# Shaping a nanobody against a DUF86 protein

The target is a DUF86 domain-containing protein from Coriobacteriia. The site is a mostly helical surface where small and hydrophobic side chains lie among acidic ones, and the binder is a 115-residue nanobody.

Target sequence: MNAKRDDLSRLQEIHDIILQTKRQLRALEFTRSRFCDPDNDEDDLIAEGIMNRVLRVTEEVGRLSDEVSQRYGFEKHAVLGVRNRLAHAYGDVDREIIWAVIEHDFDELLASCALYCEDNGLDLE

Starting nanobody: QLQLVESGGGLVQAGGSMRLSCAASRNADLSYMGWHRQAPGKQRELVAKIGYLEPYYADSVKGRFTISRDNTKNTVYLQMNSLKVEDTAVYYCAAALPDSLTFYWGQGTQVTVSS

Predicted structure:
């Protein structure tokens, strides 16, 4: 019966993956075009690694308790849709949709994590 | 420094409607704008939020409240229909910048729904 402890661990993982991914994309100067339409094996492999980061984030969001999700606005329904596309459409996933998660949803998820921390007097590093 | 100013609160009868507005003090790319509320003796709760994608609503307000934003005015709106006495609270606007772990909060506006 550790739903609150499990939620904190999941929020920490969400936060860490997002920040790490943002740092790595900046360091590599990895653009939308390199992700969506790679023209060499290295970019194609990096793009698959990035898709795995998005999968891990969506899995952790999906495992948050309903209480935390509703209170802090984690959109499980939309996140589950993205996760299912990644899990089922192997190799046929629309990379434009995945890139939109990185560009937009990641910042909304960070804001929701920050709200949780503010309400609970916590700090995620 | 980002400042948020709410307006539009007041007294309304149950079943009525009210529209709240929140203007940000400068033109900024806001990854989060939202409305939270706090009734006396209760914890603050998320009512609705909007970022770059589809709006999110708390279950208690779905179908009754609509959030929208006007990026040219850095303003977010909350249209509240079919108001209930339990919607009585101080409503706070909140916003976040991209890559920020800091929330900016407005002063709050009182909404009172009378039976």
């Amino acid at each position: 019966m550790n739903a609150k402890r499990d939620d904190l661990s999941r929020l920490q993982e969400i936060h860490d993956i997002i920040l790490q991914t943002k740092r790595q994309l900046r360091a590599l100067e990895f653009t939308r075009s390199r992700f969506c339409d790679p023209d060499n094996d290295e970019d194609d492999l990096i793009a698959e690694g990035i898709m795995n980061r998005v999968l891990r984030v969506t899995e952790e969001v999906g495992r948050l308790s309903d209480e935390v999700s509703q209170r802090y606005g984690f959109e499980k329904h939309a996140v589950l849709g993205v996760r299912n596309r990644l899990a089922h459409a192997y190799g046929d996933v629309d990379r434009e949709i995945i890139w939109a998660v990185i560009e937009h949803d990641f910042d909304e998820l960070l804001a929701s994590c920050a709200l949780y921390c503010e309400d609970n007097g916590l700090d995620l590093e | 420094q980002l400042q948020l100013v709410e307006s539009g609160g007041g007294l309304v009868q149950a079943g009525g409607s009210m529209r709240l507005s929140c203007a940000a003090s400068r033109n900024a790319d806001l990854s989060y704008m939202g409305w939270h509320r706090q009734a006396p003796g209760k914890q603050r709760e998320l009512v609705a939020k909007i970022g770059y994608l589809e709006p999110y609503y708390a279950d208690s307000v779905k179908g009754r409240f609509t959030i929208s934003r006007d990026n040219t005015k850095n303003t977010v709106y909350l249209q509240m229909n079919s108001l209930k006495v339990e919607d009585t609270a101080v409503y706070y606007c909140a916003a976040a910048l991209p890559d920020s772990l800091t929330f900016y909060w407005g002063q709050g506006t009182q909404v009172t729904v009378s039976s």

Every structure and outcome here is a computed prediction, with nothing measured at the bench. Residues are numbered sequentially along each chain, not by an antibody scheme.

At the start, binder residues Y32, H36, F103 and W105 cover the target's hydrophobic patch of A111, A114 and L115. Binder K49 pairs with target E108, and binder Y52 rests against target H104. Each variant adds one mutation to the baseline, the best design so far.

## CDR3 and the base of CDR2

Is D99Y, in CDR3, a good idea or a bad idea for binding?

Result: A bad idea; predicted binding drops. Binder D99 forms a salt bridge with target K22 and a backbone hydrogen bond to target D107, despite sitting near that residue's like charge. With tyrosine, the nanobody cannot be placed reliably, so lost charge pairing and added bulk are only possible causes.

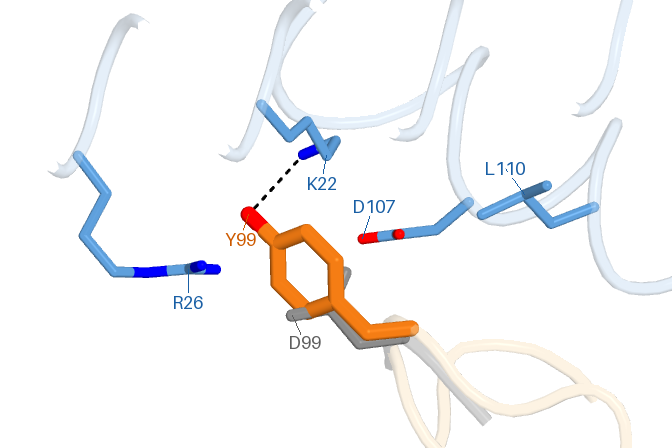
Close-up of D99Y, with the old side chain in gray, the new one in orange and target K22, R26, D107 and L110 in blue. Here and below, any dashes link polar atoms that lie close in one sampled model; the text counts only contacts that most of the models share.

Which binds more strongly, the CDR2 variant I50K or the baseline?

Result: Neither; they look equivalent in the prediction. Isoleucine only grazes target E108, and lysine does the same, without forming a salt bridge. Binder Y56 gains a hydrogen bond to the backbone of target Q70, to no evident benefit. I50 stays.

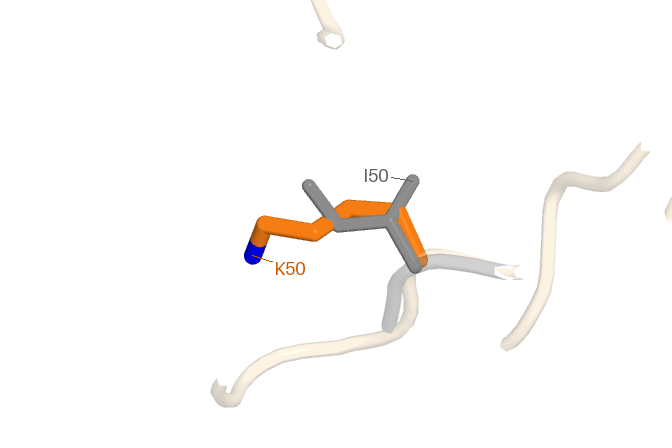
Close-up of I50K, with no target residue near enough to be drawn.

Does F103W, in CDR3, gain or lose affinity?

Result: It loses a great deal of predicted affinity. Binder F103 lies across target A111, A114 and L115, whereas the tryptophan variant yields no trustworthy binding arrangement. The larger ring may not fit against this helix, though there are no new contacts to confirm that.

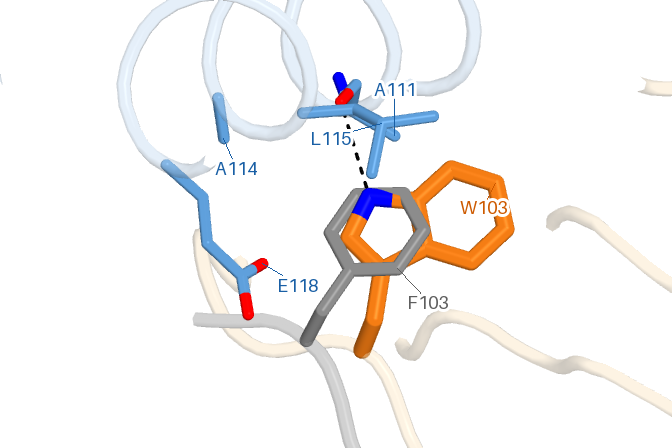
F103W beside target A111, A114, L115 and E118.

## CDR2 around target H104

Does L53R give the target a stronger partner than the baseline?

Result: Yes, a stronger one is predicted. Leucine hardly reaches target H104, D105 and E108. Arginine lies against D105, forms a salt bridge with it and donates a hydrogen bond to the backbone of target A100. A long, positive side chain plausibly suits this acidic surface.

Elsewhere, binder R44 and Y56 gain hydrogen bonds to target R71 and Q70 respectively, while binder Y52 loses its backbone bond to target E108. L53R joins the baseline.

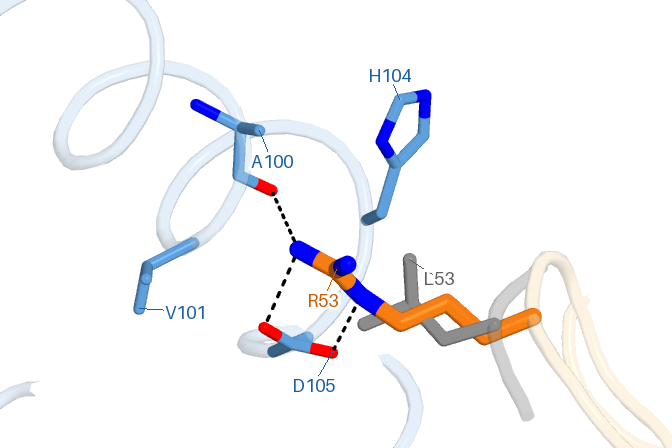
L53R with target A100, V101, H104 and D105.

What's the binding verdict on Y52F, next door?

Result: Indifferent, with no real change predicted. Both rings rest on target H104, which suggests that the tyrosine hydroxyl adds little. The baseline keeps Y52.

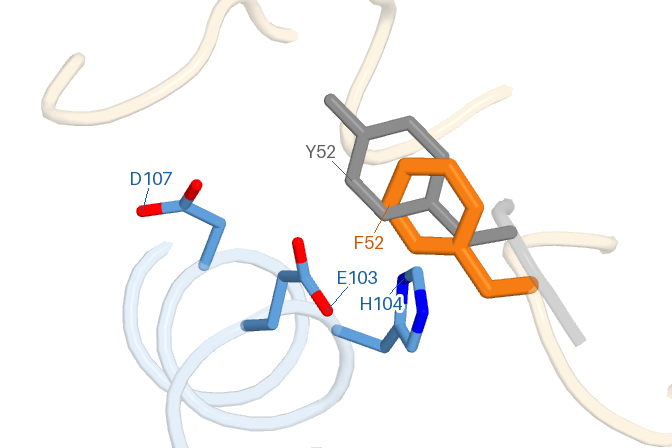
Y52F near target E103, H104 and D107.

## CDR3 along the hydrophobic patch

Is F103L a good idea or a bad one?

Result: A good idea; predicted affinity rises. Leucine keeps phenylalanine's contacts with target A114 and L115 and trades A111 for E118, while binder W105 stops packing against E118. Given the tryptophan result, a smaller hydrophobic side chain seems to settle more comfortably here. F103L is carried forward alongside L53R.

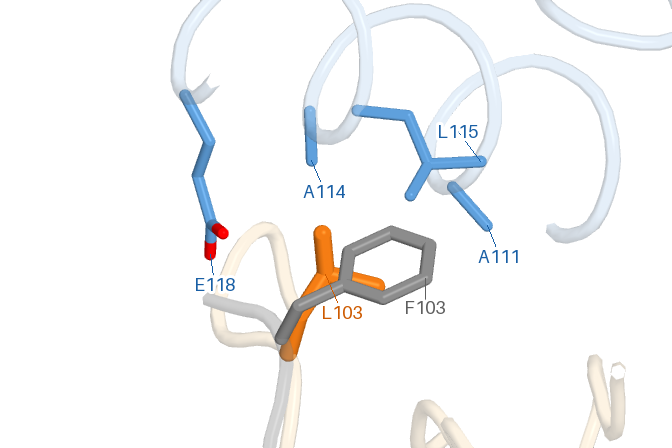
F103L against target A111, A114, L115 and E118.

Ranked against this baseline, does L101I bind more strongly or less?

Result: Neither; the two are modelled as equivalent. Binder L101 touches target H15, L110 and E125, and isoleucine retains only L110. Binder R53 regains its hydrogen bond to target A100, which comes and goes between models. The lost contacts appear dispensable, but L101 stays.

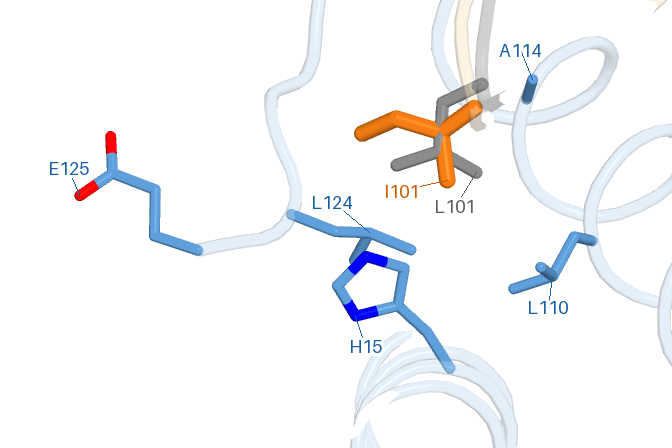
L101I among target H15, L110, A114, L124 and E125.

Does L103N gain or lose affinity compared with the baseline?

Result: It loses predicted affinity. Asparagine hydrogen-bonds to the backbone of target A111 and still touches L115, but gives up leucine's packing against A114 and E118. Binder L101 also shifts from target H15 to L19. The new bond probably cannot repay the cost of putting a polar amide on a greasy surface.

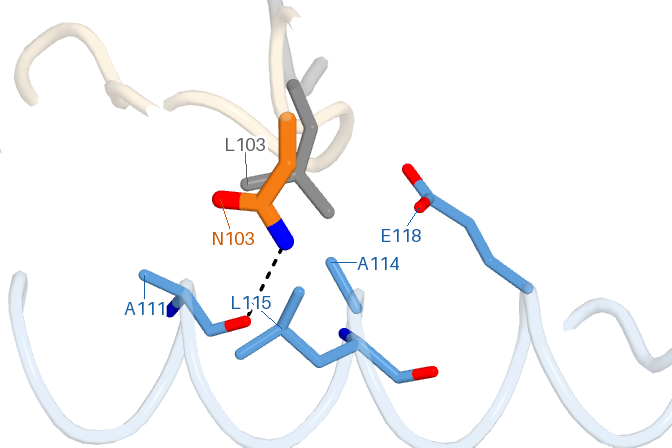
L103N beside target A111, A114, L115 and E118.

## Target G73 and the helix around A111

What's the verdict on Y56F, in CDR2?

Result: Indifferent; computed binding is about the same. Removing the hydroxyl removes the hydrogen bond to the backbone of target Q70, but the ring now leans on Q70 as well as G73 and E75. Binder R53 bonds to target A100, and binder W105 packs against target E118 again. Y56 stays.

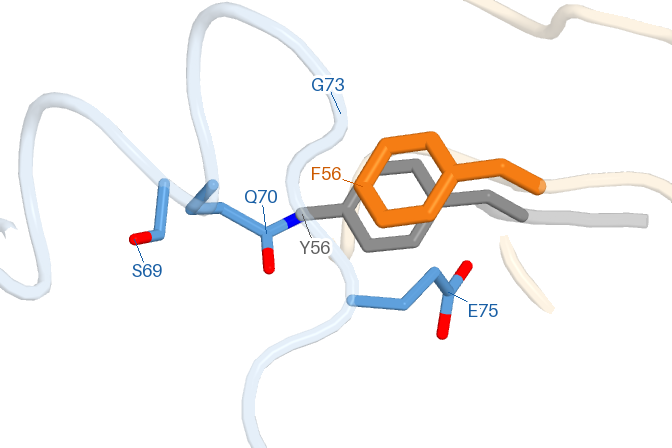
Y56F with target S69, Q70, G73 and E75.

How about A96Y, in CDR3: good idea or bad?

Result: Good; affinity is predicted to rise. Alanine only brushes target A111, whereas tyrosine spreads across L110, A111 and A114, apparently filling unused space. Binder P98, L101 and W105 gain packing against target D107, L19 and E118 respectively.

Meanwhile, binder D99 loses the salt bridges it has been making to target K22 and R26, so the added packing seems to outweigh those charge pairs. A96Y joins the baseline.

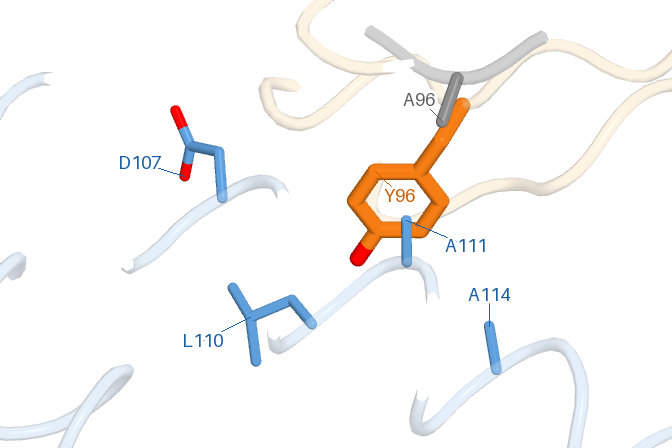
A96Y against target D107, L110, A111 and A114.

Which binds more strongly, Y96S or the baseline?

Result: The baseline, according to the prediction. Serine gives up tyrosine's broad packing and scarcely reaches target A111. Binder P98 and L101 let go of target D107 and L19. The salt bridges from binder D99 return without making up the difference, which supports the packing explanation.

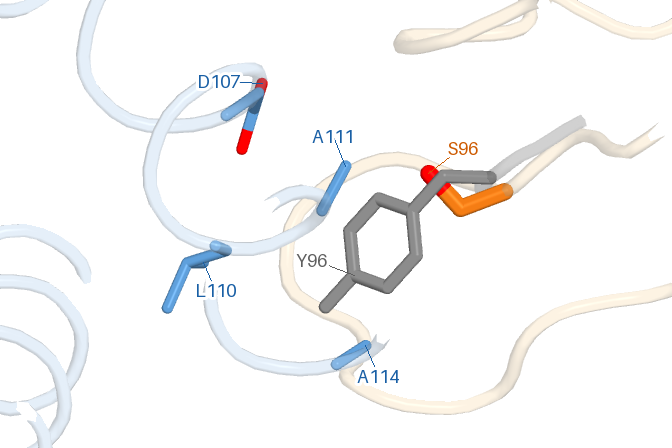
Y96S beside target D107, L110, A111 and A114.

Does Y56S give the target a stronger partner?

Result: No, an equivalent one is expected. Tyrosine's hydrogen bond to target Q70 and its packing against G73 give way to a serine hydrogen bond with E75. Either the exchange is even or this position contributes little. The baseline is unchanged.

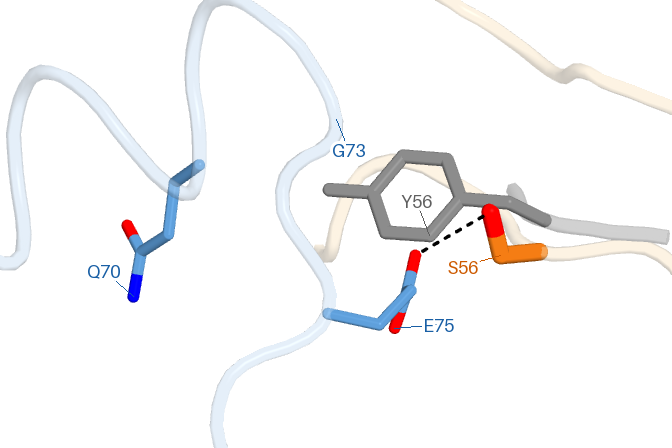
Y56S near target Q70, G73 and E75.

Does Y96L gain or lose affinity?

Result: It loses predicted affinity by a wide margin. Leucine contacts target A111 but misses L110 and A114, and binder Y32 and P98 lose their hold on target L115 and D107. Binder D99 recovers its salt bridges but also sits near the negative charge of target D107. Hydrophobicity alone seems insufficient at position 96, where the reach and flat shape of the ring probably matter.

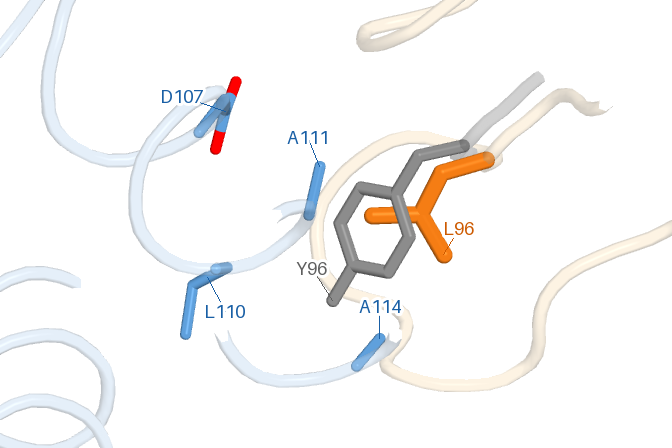
Y96L with target D107, L110, A111 and A114.

## CDR1 and CDR2 on the polar side

What's the binding verdict on E54S, in CDR2?

Result: Indifferent, with no real change in modelled binding. Neither glutamate nor serine makes a lasting contact with the target. Even near an acidic site, removing a negative charge need not help if that side chain is not engaged.

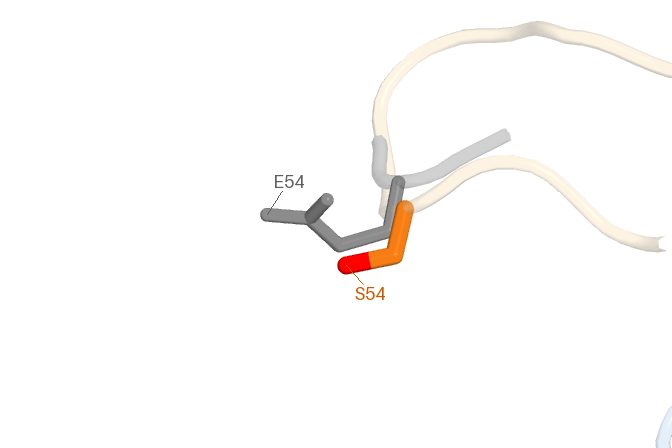
Close-up of E54S, with no target residue close enough to show.

Is Y52F a good or bad idea now that the baseline includes L103 and Y96?

Result: Neither, really; predicted binding holds steady. Phenylalanine keeps the contact with target H104 and adds a backbone hydrogen bond to E108, with no clear payoff. The hydroxyl looks optional in both backgrounds, and Y52 stays.

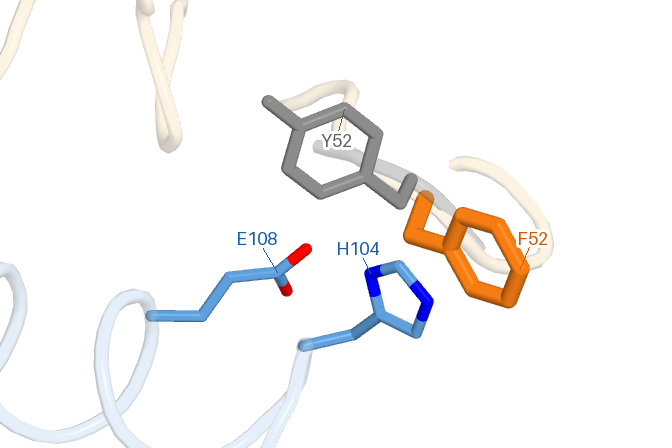
Y52F beside target H104 and E108.

Which ranks as the stronger binder, S31R in CDR1 or the baseline?

Result: Neither; their predicted binding is similar. Serine rests against target D107, while arginine forms a salt bridge with it and a hydrogen bond to the backbone of E103. The contacts do not explain the lack of gain, though the cost of immobilizing and desolvating arginine may offset them. S31 stays.

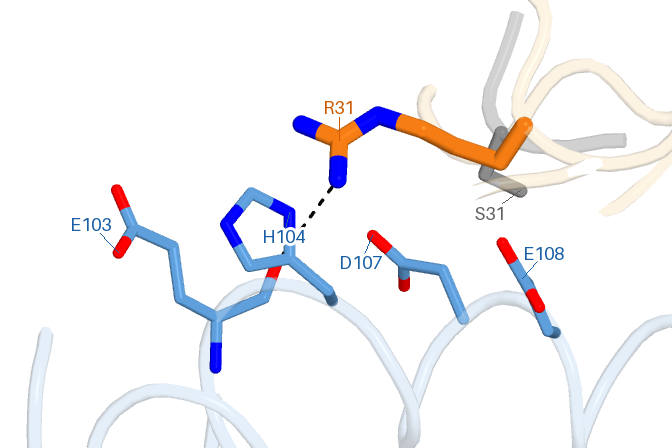
S31R among target E103, H104, D107 and E108.

Does Y56Q make the nanobody a stronger partner?

Result: No, it is computed to be an equivalent one. Glutamine keeps the packing against target G73 and drops the hydrogen bond to Q70. With phenylalanine and serine also tolerated, neither that bond nor the ring appears essential. Y56 remains.

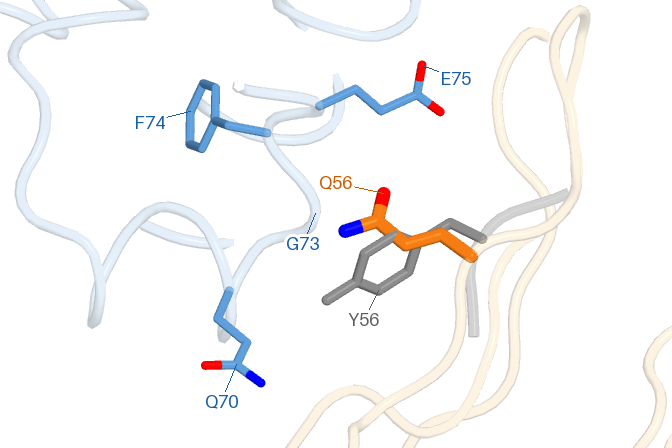
Y56Q with target Q70, G73, F74 and E75.

## CDR3 from target D107 to L115

Does L103F, which restores the starting residue, gain or lose affinity?

Result: It loses affinity in the prediction. Phenylalanine adds target A111 to leucine's contacts with A114 and L115, but binder S31 and Y32 lose their packing against target D107 and L115. The bulkier ring may keep CDR1 from seating closely, so a local gain in contact can be a loss overall.

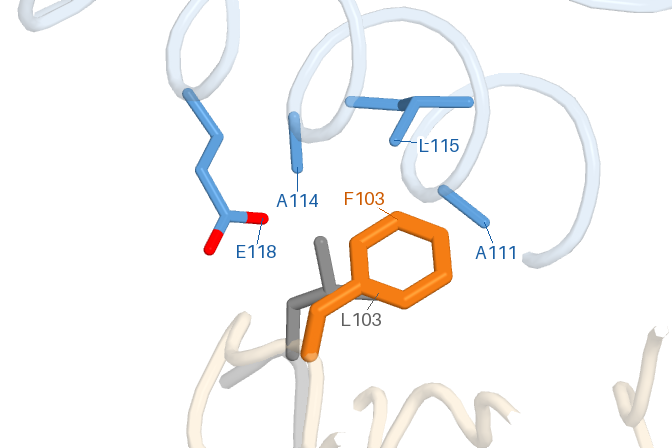
L103F against target A111, A114, L115 and E118.

What's the verdict on P98H?

Result: Unfavorable, with weaker binding predicted. Proline and histidine both lie against target D107, so the contacts offer no explanation. Proline restricts the backbone and may help hold CDR3 in shape. P98 stays.

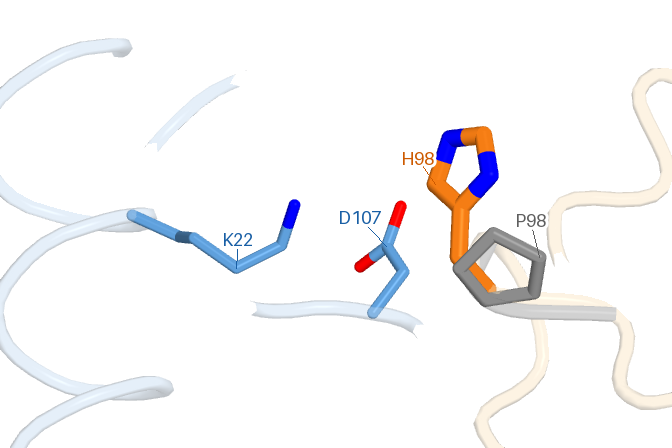
P98H near target K22 and D107.

## What this target wants from a binder

The best design combines L53R, A96Y and F103L. It is predicted to bind far better than the starting nanobody, and its interface is modelled with confidence.

Final nanobody: QLQLVESGGGLVQAGGSMRLSCAASRNADLSYMGWHRQAPGKQRELVAKIGYREPYYADSVKGRFTISRDNTKNTVYLQMNSLKVEDTAVYYCAAYLPDSLTLYWGQGTQVTVSS

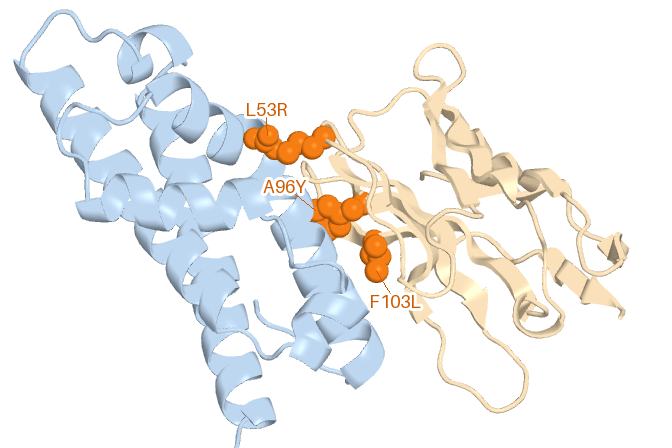
The whole final complex, with the target in pale blue, the binder in pale orange and the side chains that differ from the start as orange spheres.

The predictions favor a close fit over target L110, A111, A114 and L115. At binder position 96, that means tyrosine's long, flat side chain over alanine, serine or leucine. At position 103, it means a medium-sized hydrophobic residue, with leucine preferred to aromatic rings or polar asparagine. Binder Y32, H36 and W105 complete this surface, although no variant tests them.

Beside that patch, the predictions favor arginine at binder position 53, where it reaches target D105, alongside the untested pairing of binder K49 with target E108. Placement seems to matter more than net charge, since positive residues at 31 or 50 and removal of the acid at 54 bring no predicted gain. Position 52 accepts tyrosine or phenylalanine, 101 accepts leucine or isoleucine, and 56 tolerates varied chemistry.

The models argue against histidine in place of binder P98 and, at least in the starting design, tyrosine in place of D99. Above all, they favor avoiding tryptophan at 103 and leucine at 96, both hydrophobic but apparently ill-shaped for their part of the helix.